A tryptophan sits on a strand of our target, an Actinomycetes SAM-dependent methyltransferase, in a site built mostly from helices and loops. We approach that site with a nanobody. The structures are all computed, so read every effect on binding as a prediction rather than a measurement.

Here is the target: MDDDGPRGWGAPLHSAVLDVAAVGPGTRLLDLGCGTGRLARAAVDRGAAVTGVDLDADAVAQAAADVPGATFAVRHAQDPPPGPFDVVTAVQLLMHVADPVAVLRRAGRVGGVVVATVWGRDAECDLRVLQEALAARRPGRGPAVSEPARLRAMAERAGLAVERLDEVLVPFSYADEDELLQPLLATPVGRAAARRADPEGLRSTVLETLEPYRTGDGGYRLENLFRVLVARPA

And here is the starting nanobody: EVQLVESGGGLVQPGGSLRLSCAASGYTISNYAMGWYRQAPGKGREFVAAIIWDGDTVYADSVKGRFTISRDNSKNTVYLQMNSLRAEDTAVYYCAALGLYIDFPYYWGQGTQVTVSS

Computed backbone of the complex, before any changes:
Amino acid sequence: MDDDGPRGWGAPLHSAVLDVAAVGPGTRLLDLGCGTGRLARAAVDRGAAVTGVDLDADAVAQAAADVPGATFAVRHAQDPPPGPFDVVTAVQLLMHVADPVAVLRRAGRVGGVVVATVWGRDAECDLRVLQEALAARRPGRGPAVSEPARLRAMAERAGLAVERLDEVLVPFSYADEDELLQPLLATPVGRAAARRADPEGLRSTVLETLEPYRTGDGGYRLENLFRVLVARPA
Amino acid sequence: EVQLVESGGGLVQPGGSLRLSCAASGYTISNYAMGWYRQAPGKGREFVAAIIWDGDTVYADSVKGRFTISRDNSKNTVYLQMNSLRAEDTAVYYCAALGLYIDFPYYWGQGTQVTVSS
Repeated sequence: MDDDGPRGWGAPLHSAVLDVAAVGPGTRLLDLGCGTGRLARAAVDRGAAVTGVDLDADAVAQAAADVPGATFAVRHAQDPPPGPFDVVTAVQLLMHVADPVAVLRRAGRVGGVVVATVWGRDAECDLRVLQEALAARRPGRGPAVSEPARLRAMAERAGLAVERLDEVLVPFSYADEDELLQPLLATPVGRAAARRADPEGLRSTVLETLEPYRTGDGGYRLENLFRVLVARPA
Repeated sequence: EVQLVESGGGLVQPGGSLRLSCAASGYTISNYAMGWYRQAPGKGREFVAAIIWDGDTVYADSVKGRFTISRDNSKNTVYLQMNSLRAEDTAVYYCAALGLYIDFPYYWGQGTQVTVSS
């Protein structure tokens, strides 16, 4: 689940996850929502025995091709393979599942420690300026999993004892305005925004809004906070 | 607690119609973009339609003119009217709340099966 940013954006987040769980040689790791295997690759490079699962069959096939040192299967995160695992990871998964408490509960049944990441609050993520410019959401309430107290409560309801709830700042770096804008304008909300305003007017407004984030080399740097939950079966 | 519950799927003949519903609880749909996605066997999840919080709509090219997304804010429910159904529309259809992460919804429903077969 790393399609929401520039190429390679997830590496600092993946490093933080693997560090906090002390992943190394002999660690049995289950990667829930493994996508195309980017976290799994990093874990294998540290010597872990990695199993990854995802519902997206194409992503799983790509992960198996790219990470031959790990095992992958098409499987729902609420139905993990049997354990035991030392570490179960859920990187950028909980905001995409219908029942994050159930996912966390199942993770705790098969693993000794559960490490999950989610986006921070809107106010903690520079990406918010793009969401606001595109009118993707009425200003006000942010997502529940991004609130620290709500995330902690979900883990506790899942039968986990929260050990840590860390914050990681991850930069999203874009070489130029086209690398930033083209993916956003191709989305459902971006196409709707372009329909409401002429495309050049929308482009100018977005780029004006982004001016504080412009780098000296003509690119852009948006800093986004992520929460890293570490919890254990209680 | 946020829940999205889809209903209205079923078996239908080509050329037929179905209306899908997505009832939300713990979540005020009028504050967000809401969408429908679908997943055919062995394929990735694909975009079908979205309705923005202010009422504008967007459709995938494959469904334009045949599908209509709508909502009823008083019932906190999103609908997908599917007309002129084709075999290639066969999939599990998911309701989604679209948020900060434009291509990835914050919340998914459990899905409802639509099968278009003679």

Numbering runs sequentially along each chain, not by an antibody scheme. The nanobody's CDR3 loop meets that tryptophan, Trp119, and the target's His96. CDR2 lies against the target's loop around Ala136 and its helix from Pro188 to Arg196. Each variant is made from the best design so far, which we call the template.

## D103N and F104L

We begin in CDR3 with D103N and F104L, and predicted binding is unchanged. Residue 103 stays on the fringe of the interface, while Leu104 trades the target's His96 for Asp3. The ring at 104 appears dispensable, and we keep the starting template.

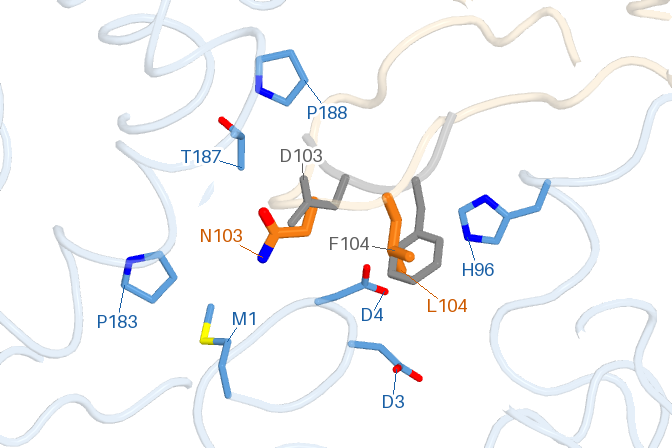
F104L and D103N near target Asp3, His96 and Thr187, with old side chains gray, new ones orange and target residues blue. These views use one predicted model apiece and draw its polar contacts as dashes; some don't hold up in repeat predictions, and the text doesn't count them.

## L100V and Y101M

The pair L100V and Y101M is predicted to be tolerated. The shorter Val100 loses its packing against the target's Gln131, while Met101 leaves Trp119 for the target's Leu127, Leu130 and Leu184. That new hydrophobic contact may offset the losses. Neither mutation is kept.

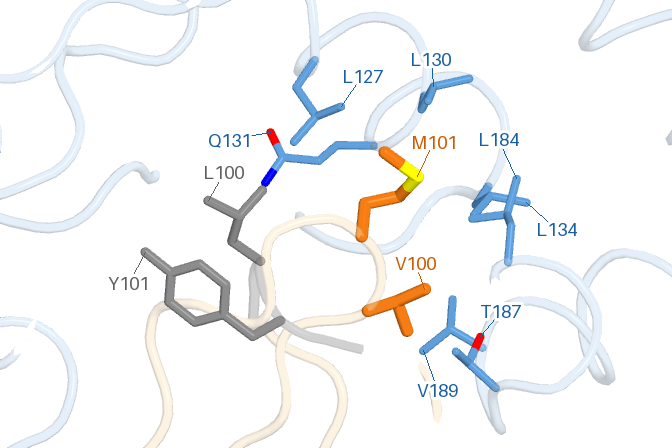
Y101M and L100V near target Leu127, Leu130 and Gln131, with the old binder laid onto the new pose.

## W53Y, D56L and L100G

With W53Y, D56L and L100G, computed binding holds level, so the template stands. Tyr53 rests on the target's Ala135. Leu56 gives up a salt bridge to the target's Arg196 but lies along the same helix, and Gly100 replaces packing on Gln131 with a backbone hydrogen bond. The exchanges seem to balance.

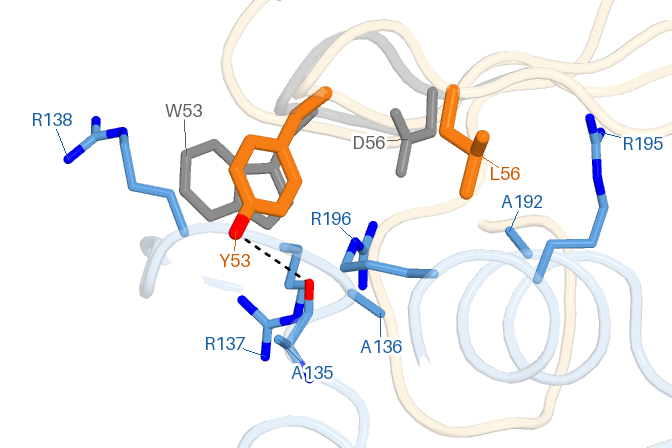
W53Y and D56L with target Ala135 to Arg138, Ala192 and Arg196.

## V58Y and I102N

Combining V58Y with I102N is expected to reduce affinity, and we drop both. In the template, Val58 nestles against the target's Pro188, Arg191 and Ala192, while Ile102 has no stable partner. The variant cannot be placed reliably. Tyrosine may crowd the helix, but either mutation could be responsible.

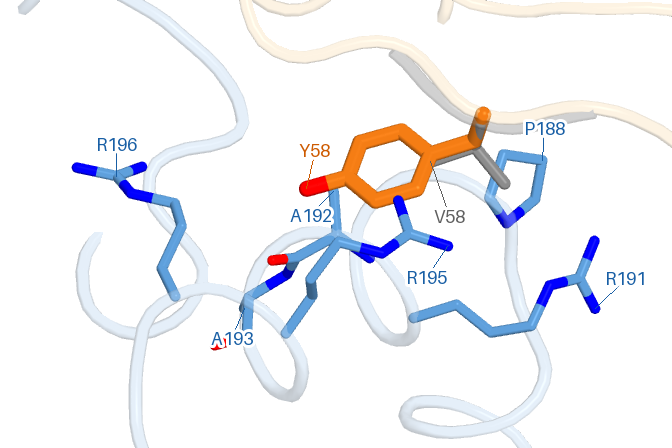
V58Y laid onto the earlier pose, beside target Pro188, Arg191 and Ala192.

## V58F, G99S and P105E

Next come V58F, G99S and P105E, and computed binding goes down. Again the model finds no dependable arrangement, and the template stays. Another aromatic at 58 strengthens the suspicion of crowding, although replacing glycine and proline could also reshape CDR3, where the backbone of Pro105 bonds to the target's His96.

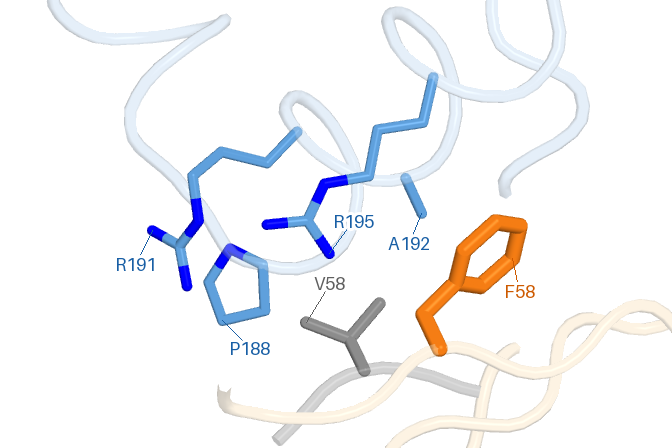
V58F beside target Pro188, Arg191, Ala192 and Arg195.

## T57V and Y107S

T57V with Y107S leaves predicted binding about the same. Val57 keeps the hydrogen bond to the target's Arg195, understandably, since the binder's backbone makes it. Ser107 loses tyrosine's bond to the target's Ala144, but the pose shifts and the binder's Asn31 meets Arg141, perhaps compensating. We carry neither forward.

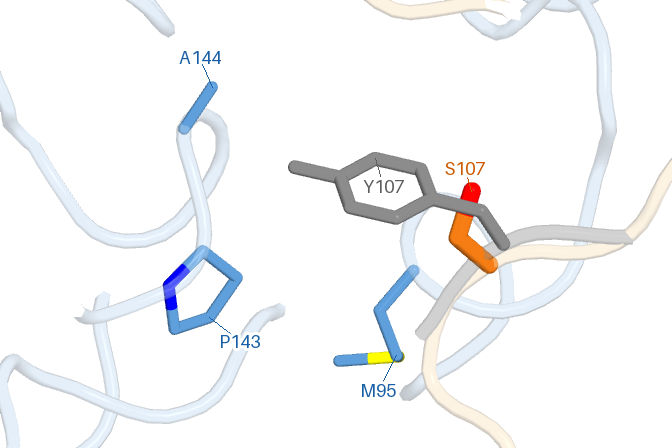
Y107S near target Met95, Pro143 and Ala144.

## Y32V and F104T

Y32V and F104T together are expected to have little effect on affinity. Val32, like the tyrosine, only brushes the target around Arg137. Thr104 swaps packing on the target's His96 for a hydrogen bond to Asp4, a natural partner for a hydroxyl. The template remains as it is.

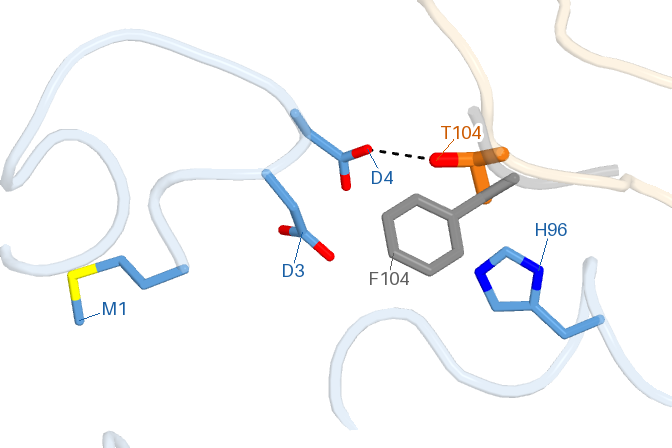
F104T near target Asp3, Asp4 and His96.

## V58I and I102Y

After V58I and I102Y, predicted binding is unchanged, and neither is adopted. Ile58 still touches the target's Pro188, and Tyr102 reaches its Asp4 and Pro183, but the binder's Asp56 loses its salt bridge. Position 58 apparently accepts a slightly larger aliphatic side chain.

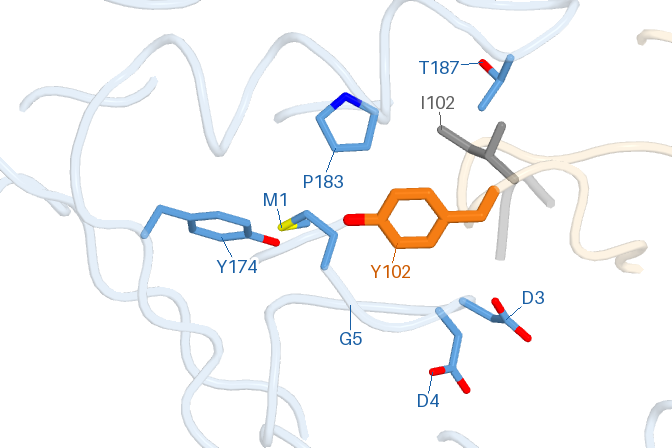
I102Y near target Asp4, Tyr174 and Pro183.

## Y32P

The single mutation Y32P is predicted to be damaging, and we set it aside. No trustworthy pose emerges. Tyr32 only grazes the target and valine is tolerated here, so the likely trouble is proline constraining the CDR1 backbone, rather than the missing ring.

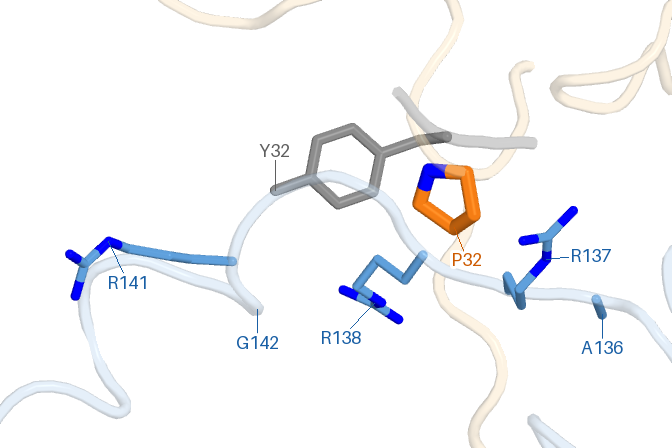
Y32P near target Arg137, Arg141 and Gly142.

## W53L

With W53L alone, computed binding goes up. Leucine keeps tryptophan's contacts with the target's Ala136, Arg137 and Arg138, and adds packing and a backbone-to-backbone hydrogen bond with Ala135. The pose shifts, and the binder's Ala33 pairs with the backbone of Ala136. A smaller side chain plausibly lets the main chains draw together. This becomes the template.

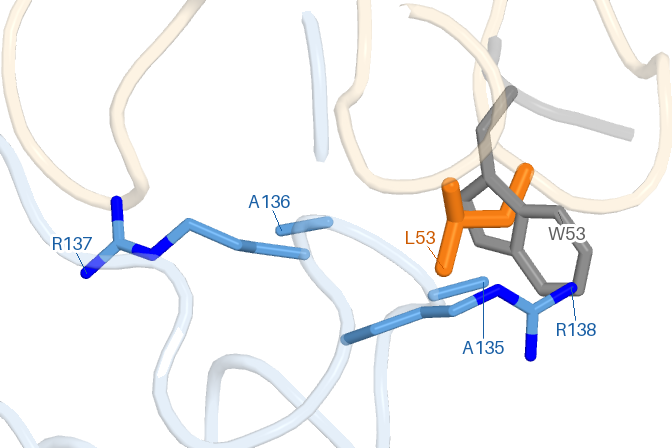
W53L against target Ala135, Ala136, Arg137 and Arg138.

## L53I and D54W

L53I with D54W is predicted to be advantageous, and both go forward. Ile53 preserves the backbone bond to the target's Ala135. Trp54 sacrifices the salt bridge to Arg196, but spreads over the target's Ala133, Ala135, Ala193 and Arg196, and its backbone bonds to that arginine. Alanines and an arginine's aliphatic stem suit a broad ring, which may explain the gain, though Trp54 is not tested alone.

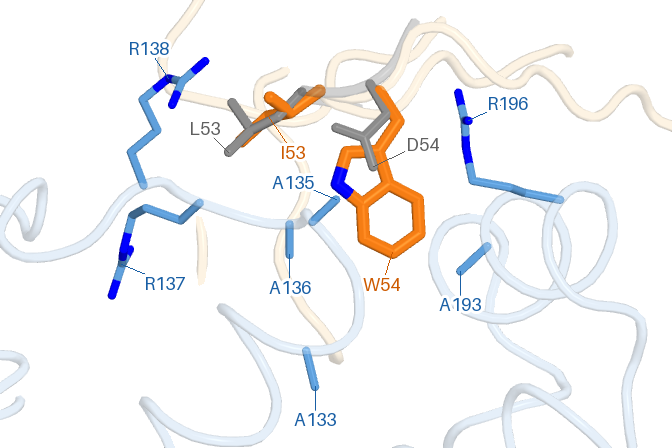
L53I and D54W among target Ala133, Ala135, Ala193 and Arg196.

## D103F

Now take D103F: predicted binding is sharply reduced. Asp103 has no lasting contact, whereas phenylalanine leans on the target's Asp3 and Asp4. Over in CDR2, Ile52 loses its packing on the target's Ala135 and Ala193, and Ile53 loses its backbone bond. In this template, accommodating the ring seems to disturb CDR2. We keep the aspartate.

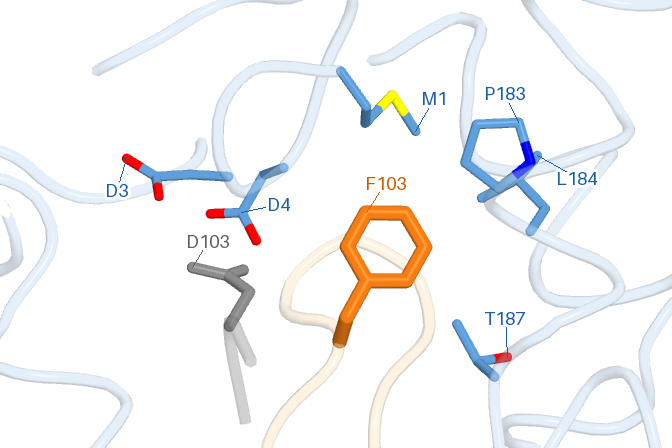
D103F near target Asp3 and Asp4, with the old binder laid onto the new pose.

## L100I and F104K

L100I and F104K are predicted to be tolerated. Ile100 occupies the same leucine-rich target patch as Leu100 and adds a backbone bond to Thr187. Lys104 forms a salt bridge with the target's Asp3. These contacts look helpful and don't explain the flat result. The template is retained.

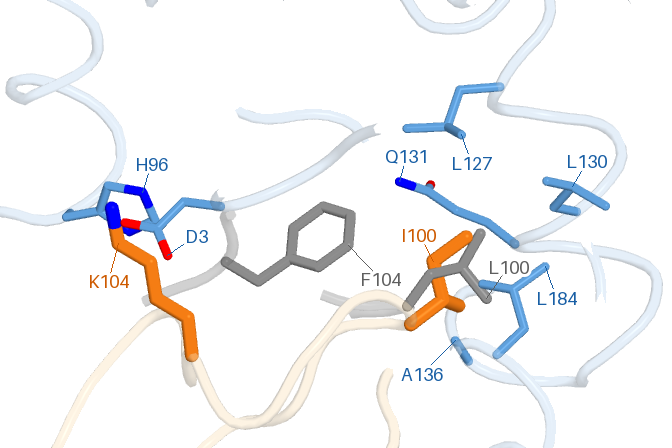
L100I and F104K with target Asp3, Leu127, Leu130 and Leu184.

## D56S and I102K

D56S plus I102K is expected to enhance affinity, giving us a new template. Ser56 stays on the target's Ala192 but gives up the Arg196 salt bridge, and Lys102 merely skims Asp3, where isoleucine packs. The binder's Asp103 gains a backbone bond to Asp3, despite their like charges. Lysine may ease that repulsion, but the direct contacts offer no clear explanation.

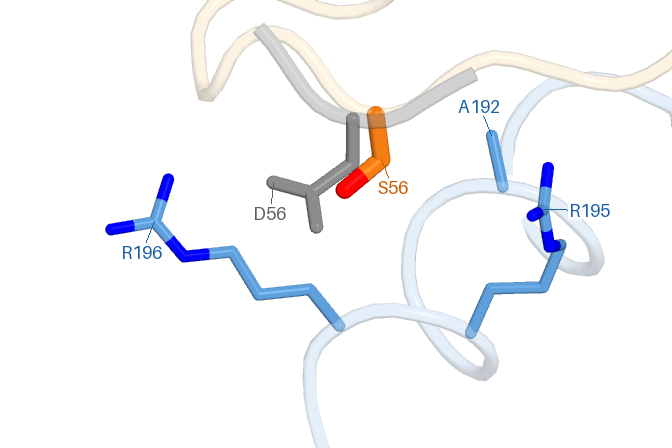
D56S beside target Ala192, Arg195 and Arg196.

## L100I, D103F and P105H

When we combine L100I, D103F and P105H, predicted binding is improved, and all are kept. Phe103 removes the like-charge pairing with Asp3 and now reaches the target's aromatic Trp9, Trp119 and Phe172. Ile100 gains the target's Leu184 and a backbone bond to Gln131, while His105 retains proline's backbone bond to His96. Since D103F alone is predicted to harm an earlier template, its changed neighbors probably let the ring settle differently.

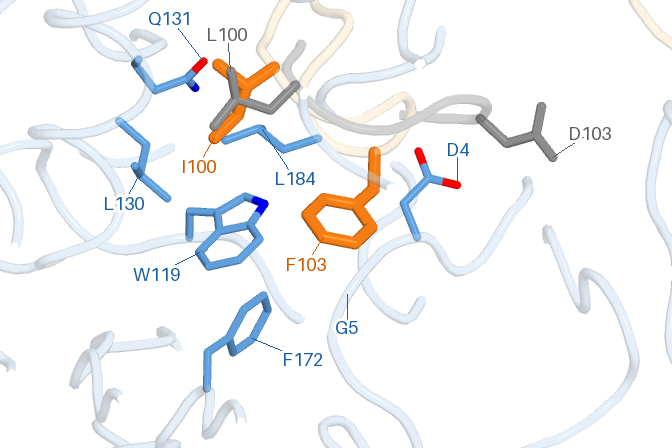
L100I and D103F with target Trp119, Leu130, Gln131 and Phe172.

## What this target wants

That variant is the best overall, with predicted binding far above the start. It carries W53I, D54W, D56S, L100I, I102K, D103F and P105H.

Its sequence is: EVQLVESGGGLVQPGGSLRLSCAASGYTISNYAMGWYRQAPGKGREFVAAIIIWGSTVYADSVKGRFTISRDNSKNTVYLQMNSLRAEDTAVYYCAALGIYKFFHYYWGQGTQVTVSS

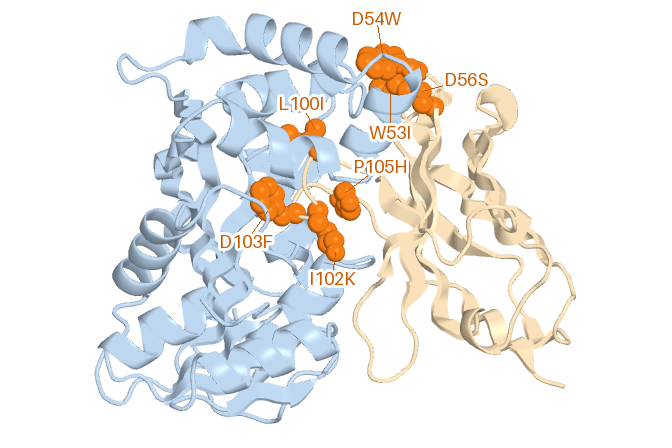
The whole final complex, target pale blue and binder pale orange, with side chains that differ from the start as orange spheres.

The predictions favor backbone pairing with the target's Ala135 and Ala136, supported by leucine or isoleucine at binder position 53. Along the target's helix, they favor a broad ring at 54 and a compact aliphatic residue at 58. The salt bridges to Arg196 appear expendable.

In CDR3, the favored design puts a branched hydrophobic residue at 100 against the target's leucines, lysine at 102 by its acidic N-terminus, and aromatics at 103 and 106 around Trp119. Backbone bonds hold the target's Met95 and His96, while binder position 104 is permissive in the templates tested.

The predictions argue against proline at 32 and, less certainly, aromatics at 58. They also caution against introducing Phe103 on its own: that ring is favored only in a setting where it reaches the target's aromatic cluster and CDR2 stays seated.